# Changing a nanobody's interface with a YtkA-like protein

The target was a YtkA-like domain-containing protein from Priestia, and the binder was a nanobody (VHH). All structures and binding outcomes here were computed predictions, not laboratory measurements.

Target sequence: MRRDGMKKILLVLALAFTAGCSSETSGENTANDDIEELKVELDVPSTVQQNEDVLYEATVTYGDEKVKKADTVDFEFKEANSDEEGEMIKAEKEENGVYTIKHRFEKEGTYVVQVHVLAHSQHVMPEKEVKVLGEK

Starting nanobody: QVQLVESGGGLVQAGGSLRLSCAASGFISNIKIIAWYRQAPGKEREWVAAIIGIGSELKYADSVKGRFTISRDNAKNTVYLQMNSLKPEDTAVYYCYVYRRQEYWGQGTQVTVSA

Folding the sequences together gives this model.
């Protein structure tokens, strides 16, 4: 579910409080004109083998630019449909906006690989499923 | 499962300070990301301060670095945002945010900074 409920609350509150600010003091008065969208393409294979080291990649862009120094890029590995906590691990390497981590799953099953990227005061956290195949 | 309630917002003159509090209830162990977001009229919601992992990394948006400080008190299950040297452009609804397996949001507290 999108955060439409938060948006509704913000719209009601926001209308009451803008009158006192000078538009001349803030470039933020042109808010949407200067802000690009933080985008993250998460590259996750649909299947991997149990006990196999696999590279997972997140390509991070802001508008047309590669983001080389995001505030955070952390990968999270968790079992699908489980209440157990996943492990959240910093990306090991960055090259030209591509952040990578090596990970292996020890047990077969369906998992979710998610990346958390904080940059430009935005937070984007795409996820994809991966099926971990057993040996044989 | 996690409920967040912000307090401490209000009207303040430019140059002043406010301390926001966010009381958490429910299961708050293994919090992966704690953040304060804000949303000004006509703008997208943005994080301004974050704690990543178990309190080991603090991140701040450039617009608030040196002026805002995020912290937590685990004994009180409370997250704080100390806001100093406030500017009119800091006027926004401020939201407490927690990520643990999923996102949790508070309902927001208004901060208004007058010139």

In the starting design (numbered sequentially, not by an antibody scheme), the nanobody lay across several target strands and an acidic loop. From CDR1, Lys32 formed a salt bridge with target Glu85, while Ile33 rested on target Met88 and His116. From CDR3, Arg100 and Arg101 also met Glu85, Tyr97 hydrogen-bonded to target His123, and Tyr99 to target Glu76, Lys78 and Gln114. Framework Trp47 lay against target Asp71, Leu118, Ser121 and Gln122. In CDR2, Glu57 paired with target Lys90, and Lys59 reached target Asp71.

Each design was made from, and compared with, the best so far, called the template.

1. G55F/S56G/K59V gave a predicted gain in binding. In CDR2, Val59 still touched target Asp71 but lacked the lysine's hydrogen bond to its backbone. Positions 55 and 56 made no lasting contact before or after. The pose shifted, and binder Lys32 gained a salt bridge with target Glu76, which may have helped, though no single change could be credited. This design became the template.

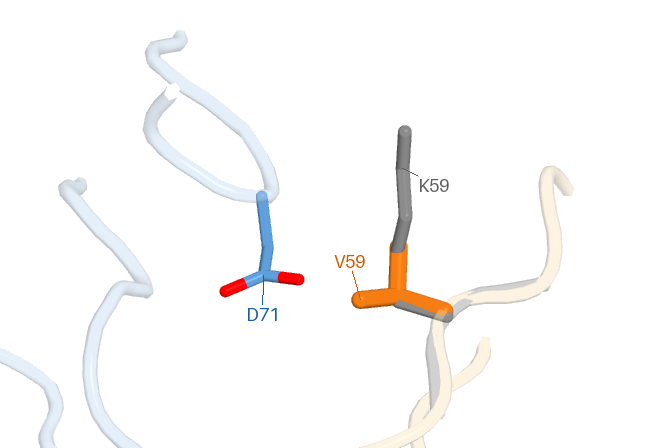
K59V beside target Asp71, with the old binder laid onto the new pose (old side chain gray, new orange, target residues blue). In every panel, a dashed line is a polar contact in that particular model; the text goes by what most predictions agree on, which may be fewer bonds.

2. V59G/Y97R/R100T greatly reduced predicted binding. In the template, Val59 touched target Asp71, Tyr97 leaned on target His123, and Arg100 paired with target Glu85. The variant could not be placed reliably, so its contacts were unknown.

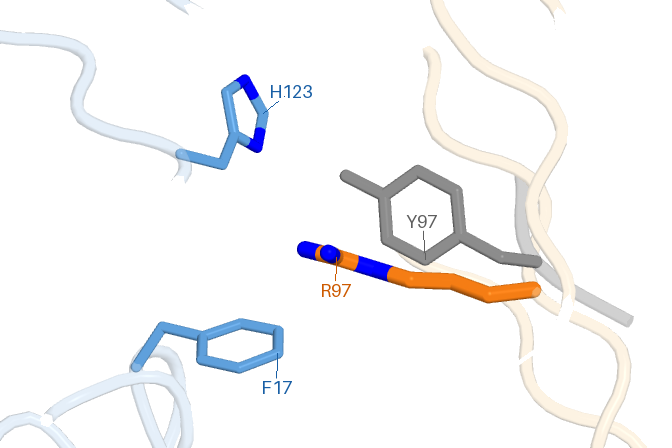
Y97R with target Phe17 and His123.

3. With Y99H/R101K, predicted affinity was lower. The smaller His99 kept contact with target Met125 but lost the tyrosine's hydrogen bonds to target Lys78 and Gln114 and its contact with His116. Lys101 paired with target Asp83, whereas arginine had held target Glu85 and the Ser82 backbone. Shorter reach in CDR3 may explain the loss.

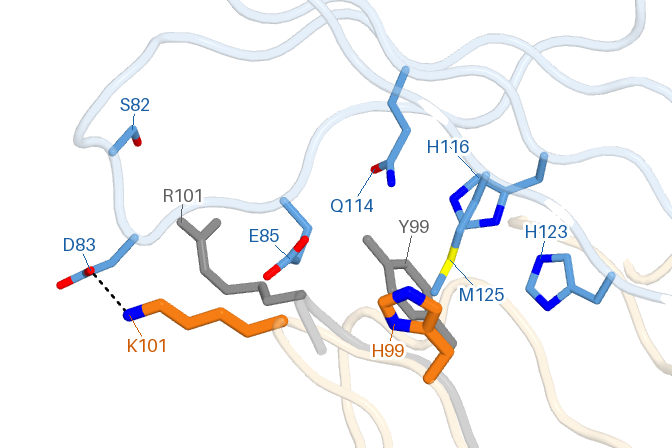
Y99H/R101K among target Ser82, Asp83, Glu85, Gln114, His116 and Met125.

4. K32R/L58I left predicted binding essentially unchanged, and the template stayed. Arg32 preserved the lysine's contacts with target Glu85, Gly86 and Met88, though not its salt bridge to Glu76. Position 58 stayed off the interface. Either positive side chain seemed acceptable beside the acidic loop here.

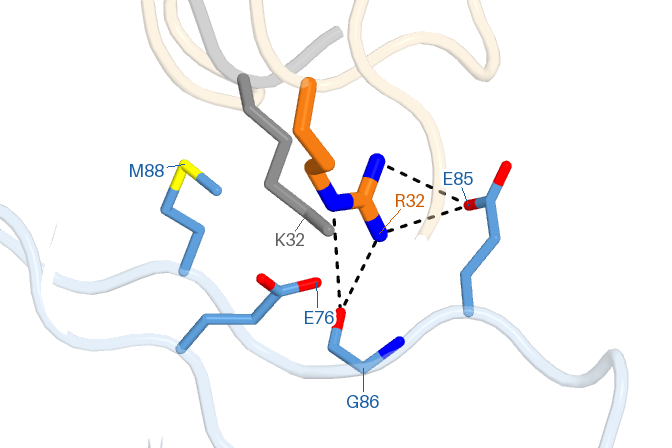
K32R near target Glu76, Glu85, Gly86 and Met88.

5. Y99R/R100K brought a large predicted loss, and no dependable pose emerged. Lysine kept the charge that Arg100 had offered target Glu85. Arginine at 99, however, replaced an aromatic ring that had lain on target His116 and Met125, and its charge might have been unwelcome near target Lys78.

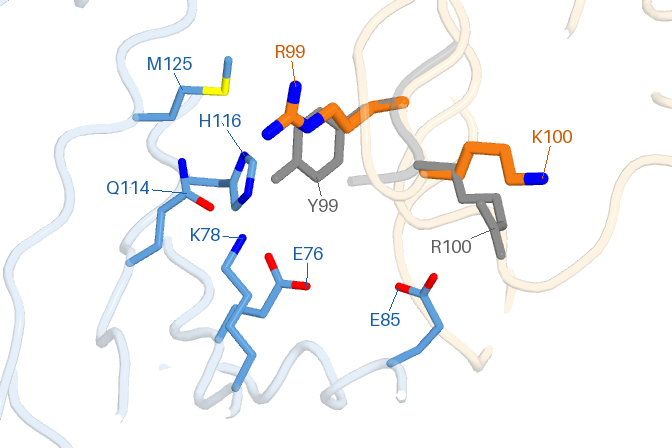
Y99R/R100K laid onto the earlier pose, with target Lys78, Glu85, His116 and Met125.

6. Predicted affinity was far lower for Y99F/R101L, whose placement was uncertain. Phenylalanine lacked the hydroxyl available to Tyr99 for bonding with target Lys78 and Gln114, and leucine could not reproduce Arg101's salt bridge to target Glu85. Removing polar groups from this polar patch was a plausible cause.

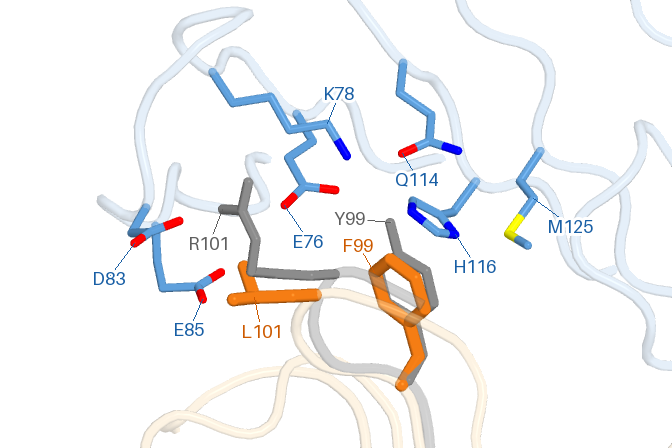
Y99F/R101L superimposed on the earlier pose, with target Lys78, Asp83, Glu85 and Gln114.

7. I33V/R101K reduced predicted binding. In a shifted pose, CDR1's Val33 touched target His123 instead of Met88 and His116. Lys101 again formed its salt bridge with target Asp83 rather than Glu85, and binder Tyr99 lost its bond to target Lys78. Even conservative changes could evidently rearrange this interface.

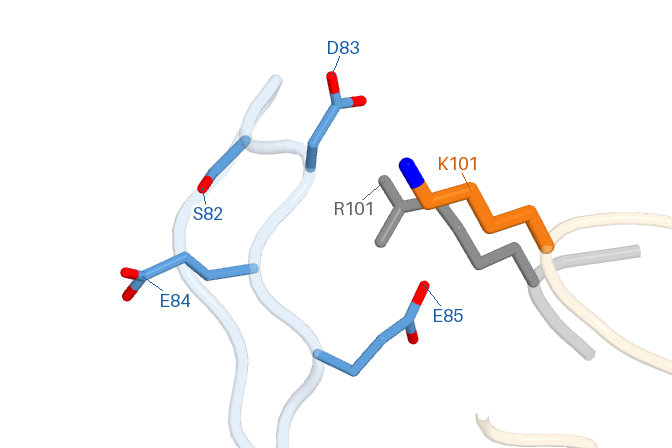
R101K beside target Ser82, Asp83, Glu84 and Glu85.

8. N30D/Y97S produced a predicted loss. In CDR1, Asn30 had rested against target Glu85, which Asp30 only grazed, perhaps because both were negative. Ser97, much shorter than tyrosine, no longer reached target His123. Either change could have contributed.

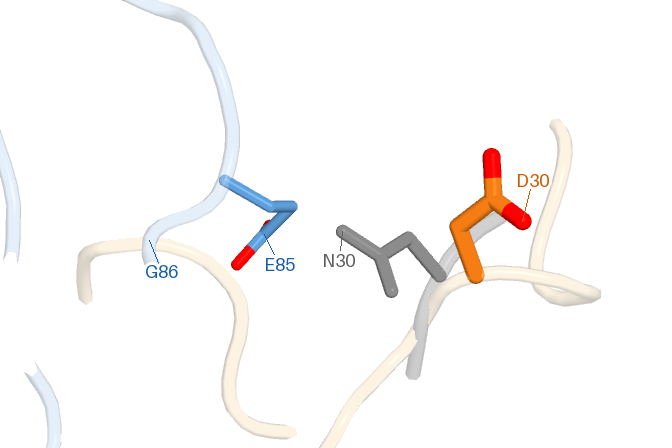
N30D next to target Glu85 and Gly86.

9. After Y99W/R100W/R101N, predicted binding fell sharply. The changes enlarged the ring at 99 and removed both CDR3 arginines that had paired with target Glu85. Added bulk and lost positive charge probably suited the acidic surface poorly, but there was no reliable pose to confirm this.

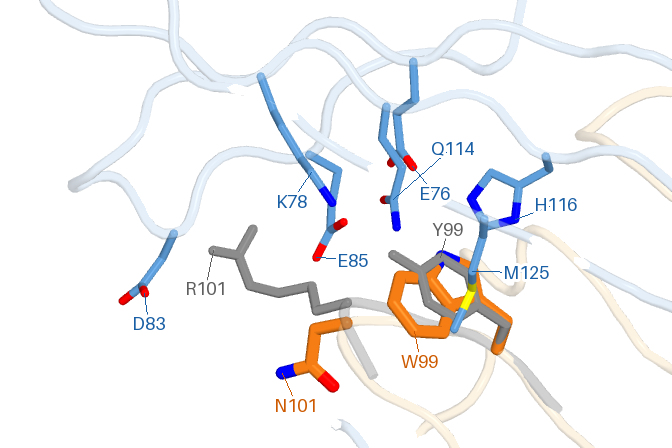
Y99W/R101N laid onto the earlier pose, near target Glu76, Lys78, Asp83 and Glu85.

10. K32R/Y99F/R101E had much lower predicted affinity, and its position on the target was unresolved. Arg32 had been tolerated in design 4, which cast suspicion on the other changes. Phe99 lacked the tyrosine hydroxyl, and Glu101 would have brought negative charge toward target Asp83 and Glu85.

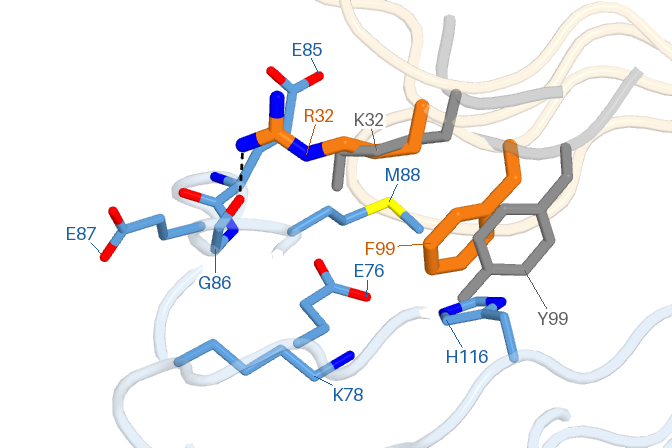
K32R/Y99F with target Glu76, Lys78, Glu85, Met88 and His116.

11. V59H/Y97L/Y99R caused a large predicted loss. The nanobody moved to a different site, where His59 bonded to the backbone of target Gly134, Leu97 brushed target Ser46, and Arg99 paired with target Glu52. These contacts more likely reflected loss of the original fit than a useful alternative.

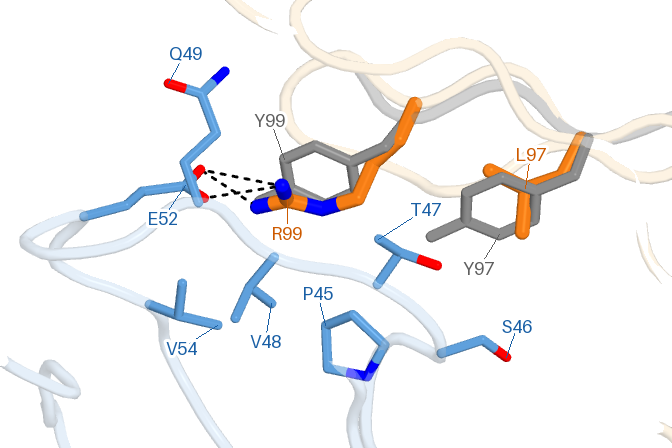
Y97L/Y99R near target Ser46 and Glu52, with the old binder laid onto the new pose.

12. Predicted binding was greatly reduced by K32S/I52N. Ser32 lost the salt bridges to target Glu76 and Glu85 and the bond to the Gly86 backbone. In CDR2, Asn52 hydrogen-bonded to target Asp74, giving up isoleucine's packing against target Thr72 and Leu118. The new bond apparently could not repay those losses.

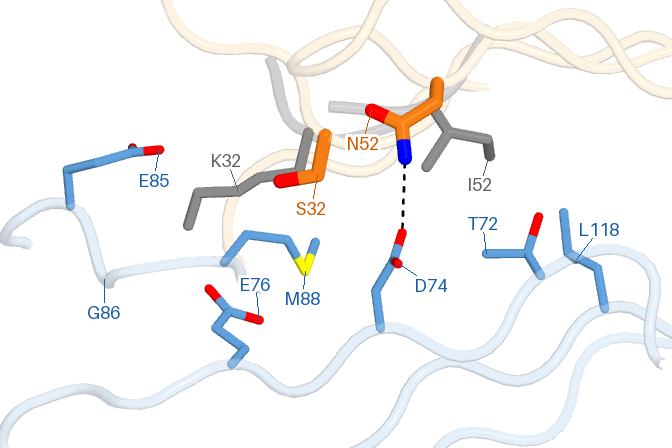
K32S/I52N among target Thr72, Asp74, Glu76, Glu85 and Leu118.

13. G53V/I54P improved predicted binding. Neither CDR2 position had held a contact before. Now Pro54 lay against target Met88, while Val53 stayed clear. Neighbouring binder Phe55 gained contacts with target Asp74, Met88 and Ile89, although binder Lys32 lost its salt bridges. Replacing glycine and adding proline may have stiffened the loop in a shape that presented the ring to the target. This design became the template.

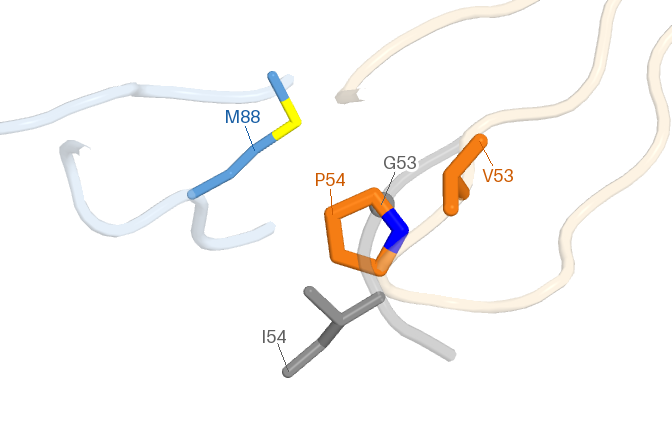
G53V/I54P with target Met88.

14. K32R/F55G lowered predicted affinity. Arg32 retained contact with target Gly86 and Met88, but Gly55 had nothing to replace the ring's packing on target Asp74, Met88, Ile89 and Lys90. The missing ring was the likelier cause, although Arg32 had been shown tolerable only on the previous template.

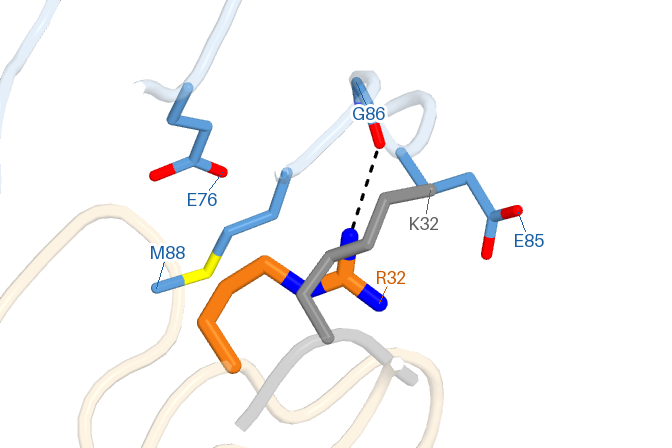
K32R beside target Glu76, Glu85, Gly86 and Met88.

15. For P54M/F55L, the predicted loss was large. Met54 touched target Glu85 and Met88, and Leu55 kept the ring's partners except target Ile89. As the pose shifted, binder Lys32 left target Gly86 and Met88, and binder Arg100 lost its salt bridge. The local contacts hardly explained so large a drop, and losing proline's rigidity may have mattered.

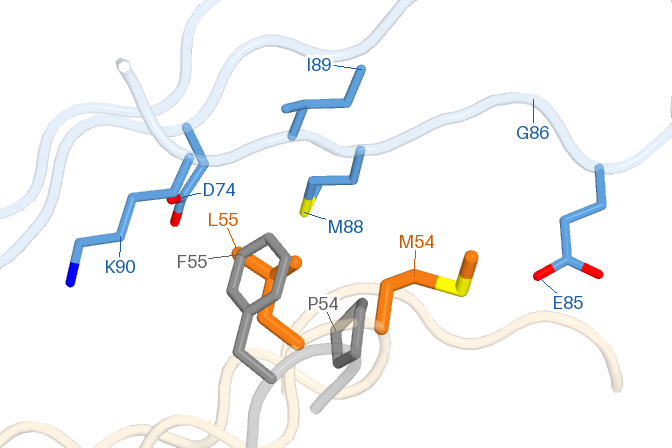
P54M/F55L against target Asp74, Glu85, Met88, Ile89 and Lys90.

16. K32Q/F55L/Y97D reduced predicted binding. Gln32 touched target Glu76 and Met88 but lost the bond to the Gly86 backbone. Leu55 reached only target Lys90, and Asp97 lost hold of target His123. All three CDRs gave up contacts, so the cost could not be assigned to one.

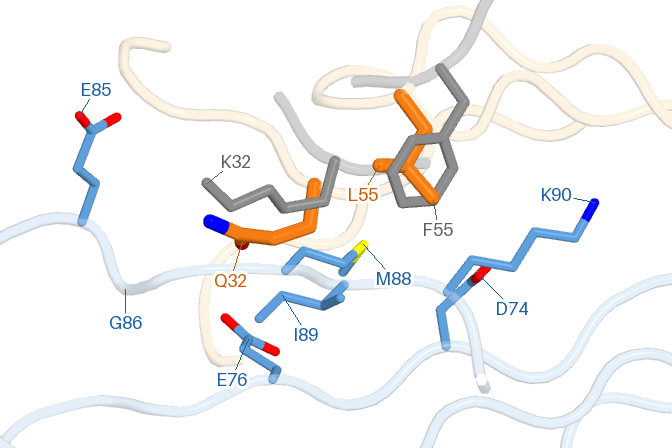
K32Q/F55L with target Glu76, Gly86, Met88 and Lys90.

17. With P54L/Y97R, predicted affinity was much lower. Leu54 only skimmed target Met88, where proline had sat closely. Arg97 still hydrogen-bonded to target His123 but lacked the tyrosine's packing, and binder Glu103 lost contact with target Met125. A preserved hydrogen bond seemed a poor substitute for close fit.

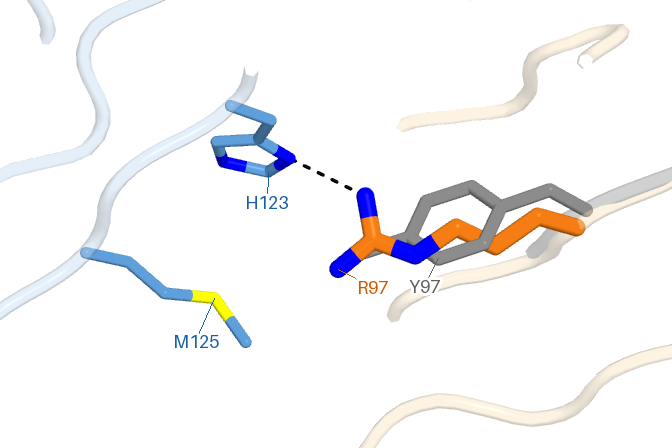
Y97R beside target His123 and Met125.

Design 13 was the best overall. It carried G53V/I54P/G55F/S56G/K59V, all in CDR2, and its predicted binding was far better than the starting design's, with a confidently modelled interface.

Final nanobody: QVQLVESGGGLVQAGGSLRLSCAASGFISNIKIIAWYRQAPGKEREWVAAIIVPFGELVYADSVKGRFTISRDNAKNTVYLQMNSLKPEDTAVYYCYVYRRQEYWGQGTQVTVSA

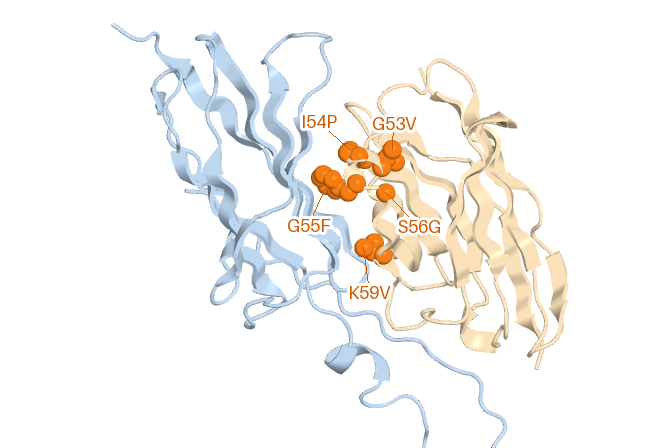
The final complex, with the target pale blue, the binder pale orange and side chains that differ from the start as orange spheres.

For this target, the predictions favored a CDR2 with proline at 54 against target Met88 and an aromatic ring at 55 spanning target Asp74 and Met88 to Lys90. In CDR3, they favored tyrosines that combined packing with hydrogen bonding: Tyr97 at target His123, and Tyr99 among target Lys78, Gln114, His116 and Met125. The target's acidic loop was best matched by binder Arg100 and Arg101, with a long positive side chain at 32 bonding to the backbone of target Gly86. Framework Trp47 made broad contact around target Leu118 to Gln122, but was never varied.

The predictions argued against stripping positive charge from CDR3, placing acidic residues opposite target Glu85, or replacing binder Tyr97, Tyr99, Pro54 or Phe55. Because every design combined changes, these preferences rested on recurring patterns rather than tests of single residues.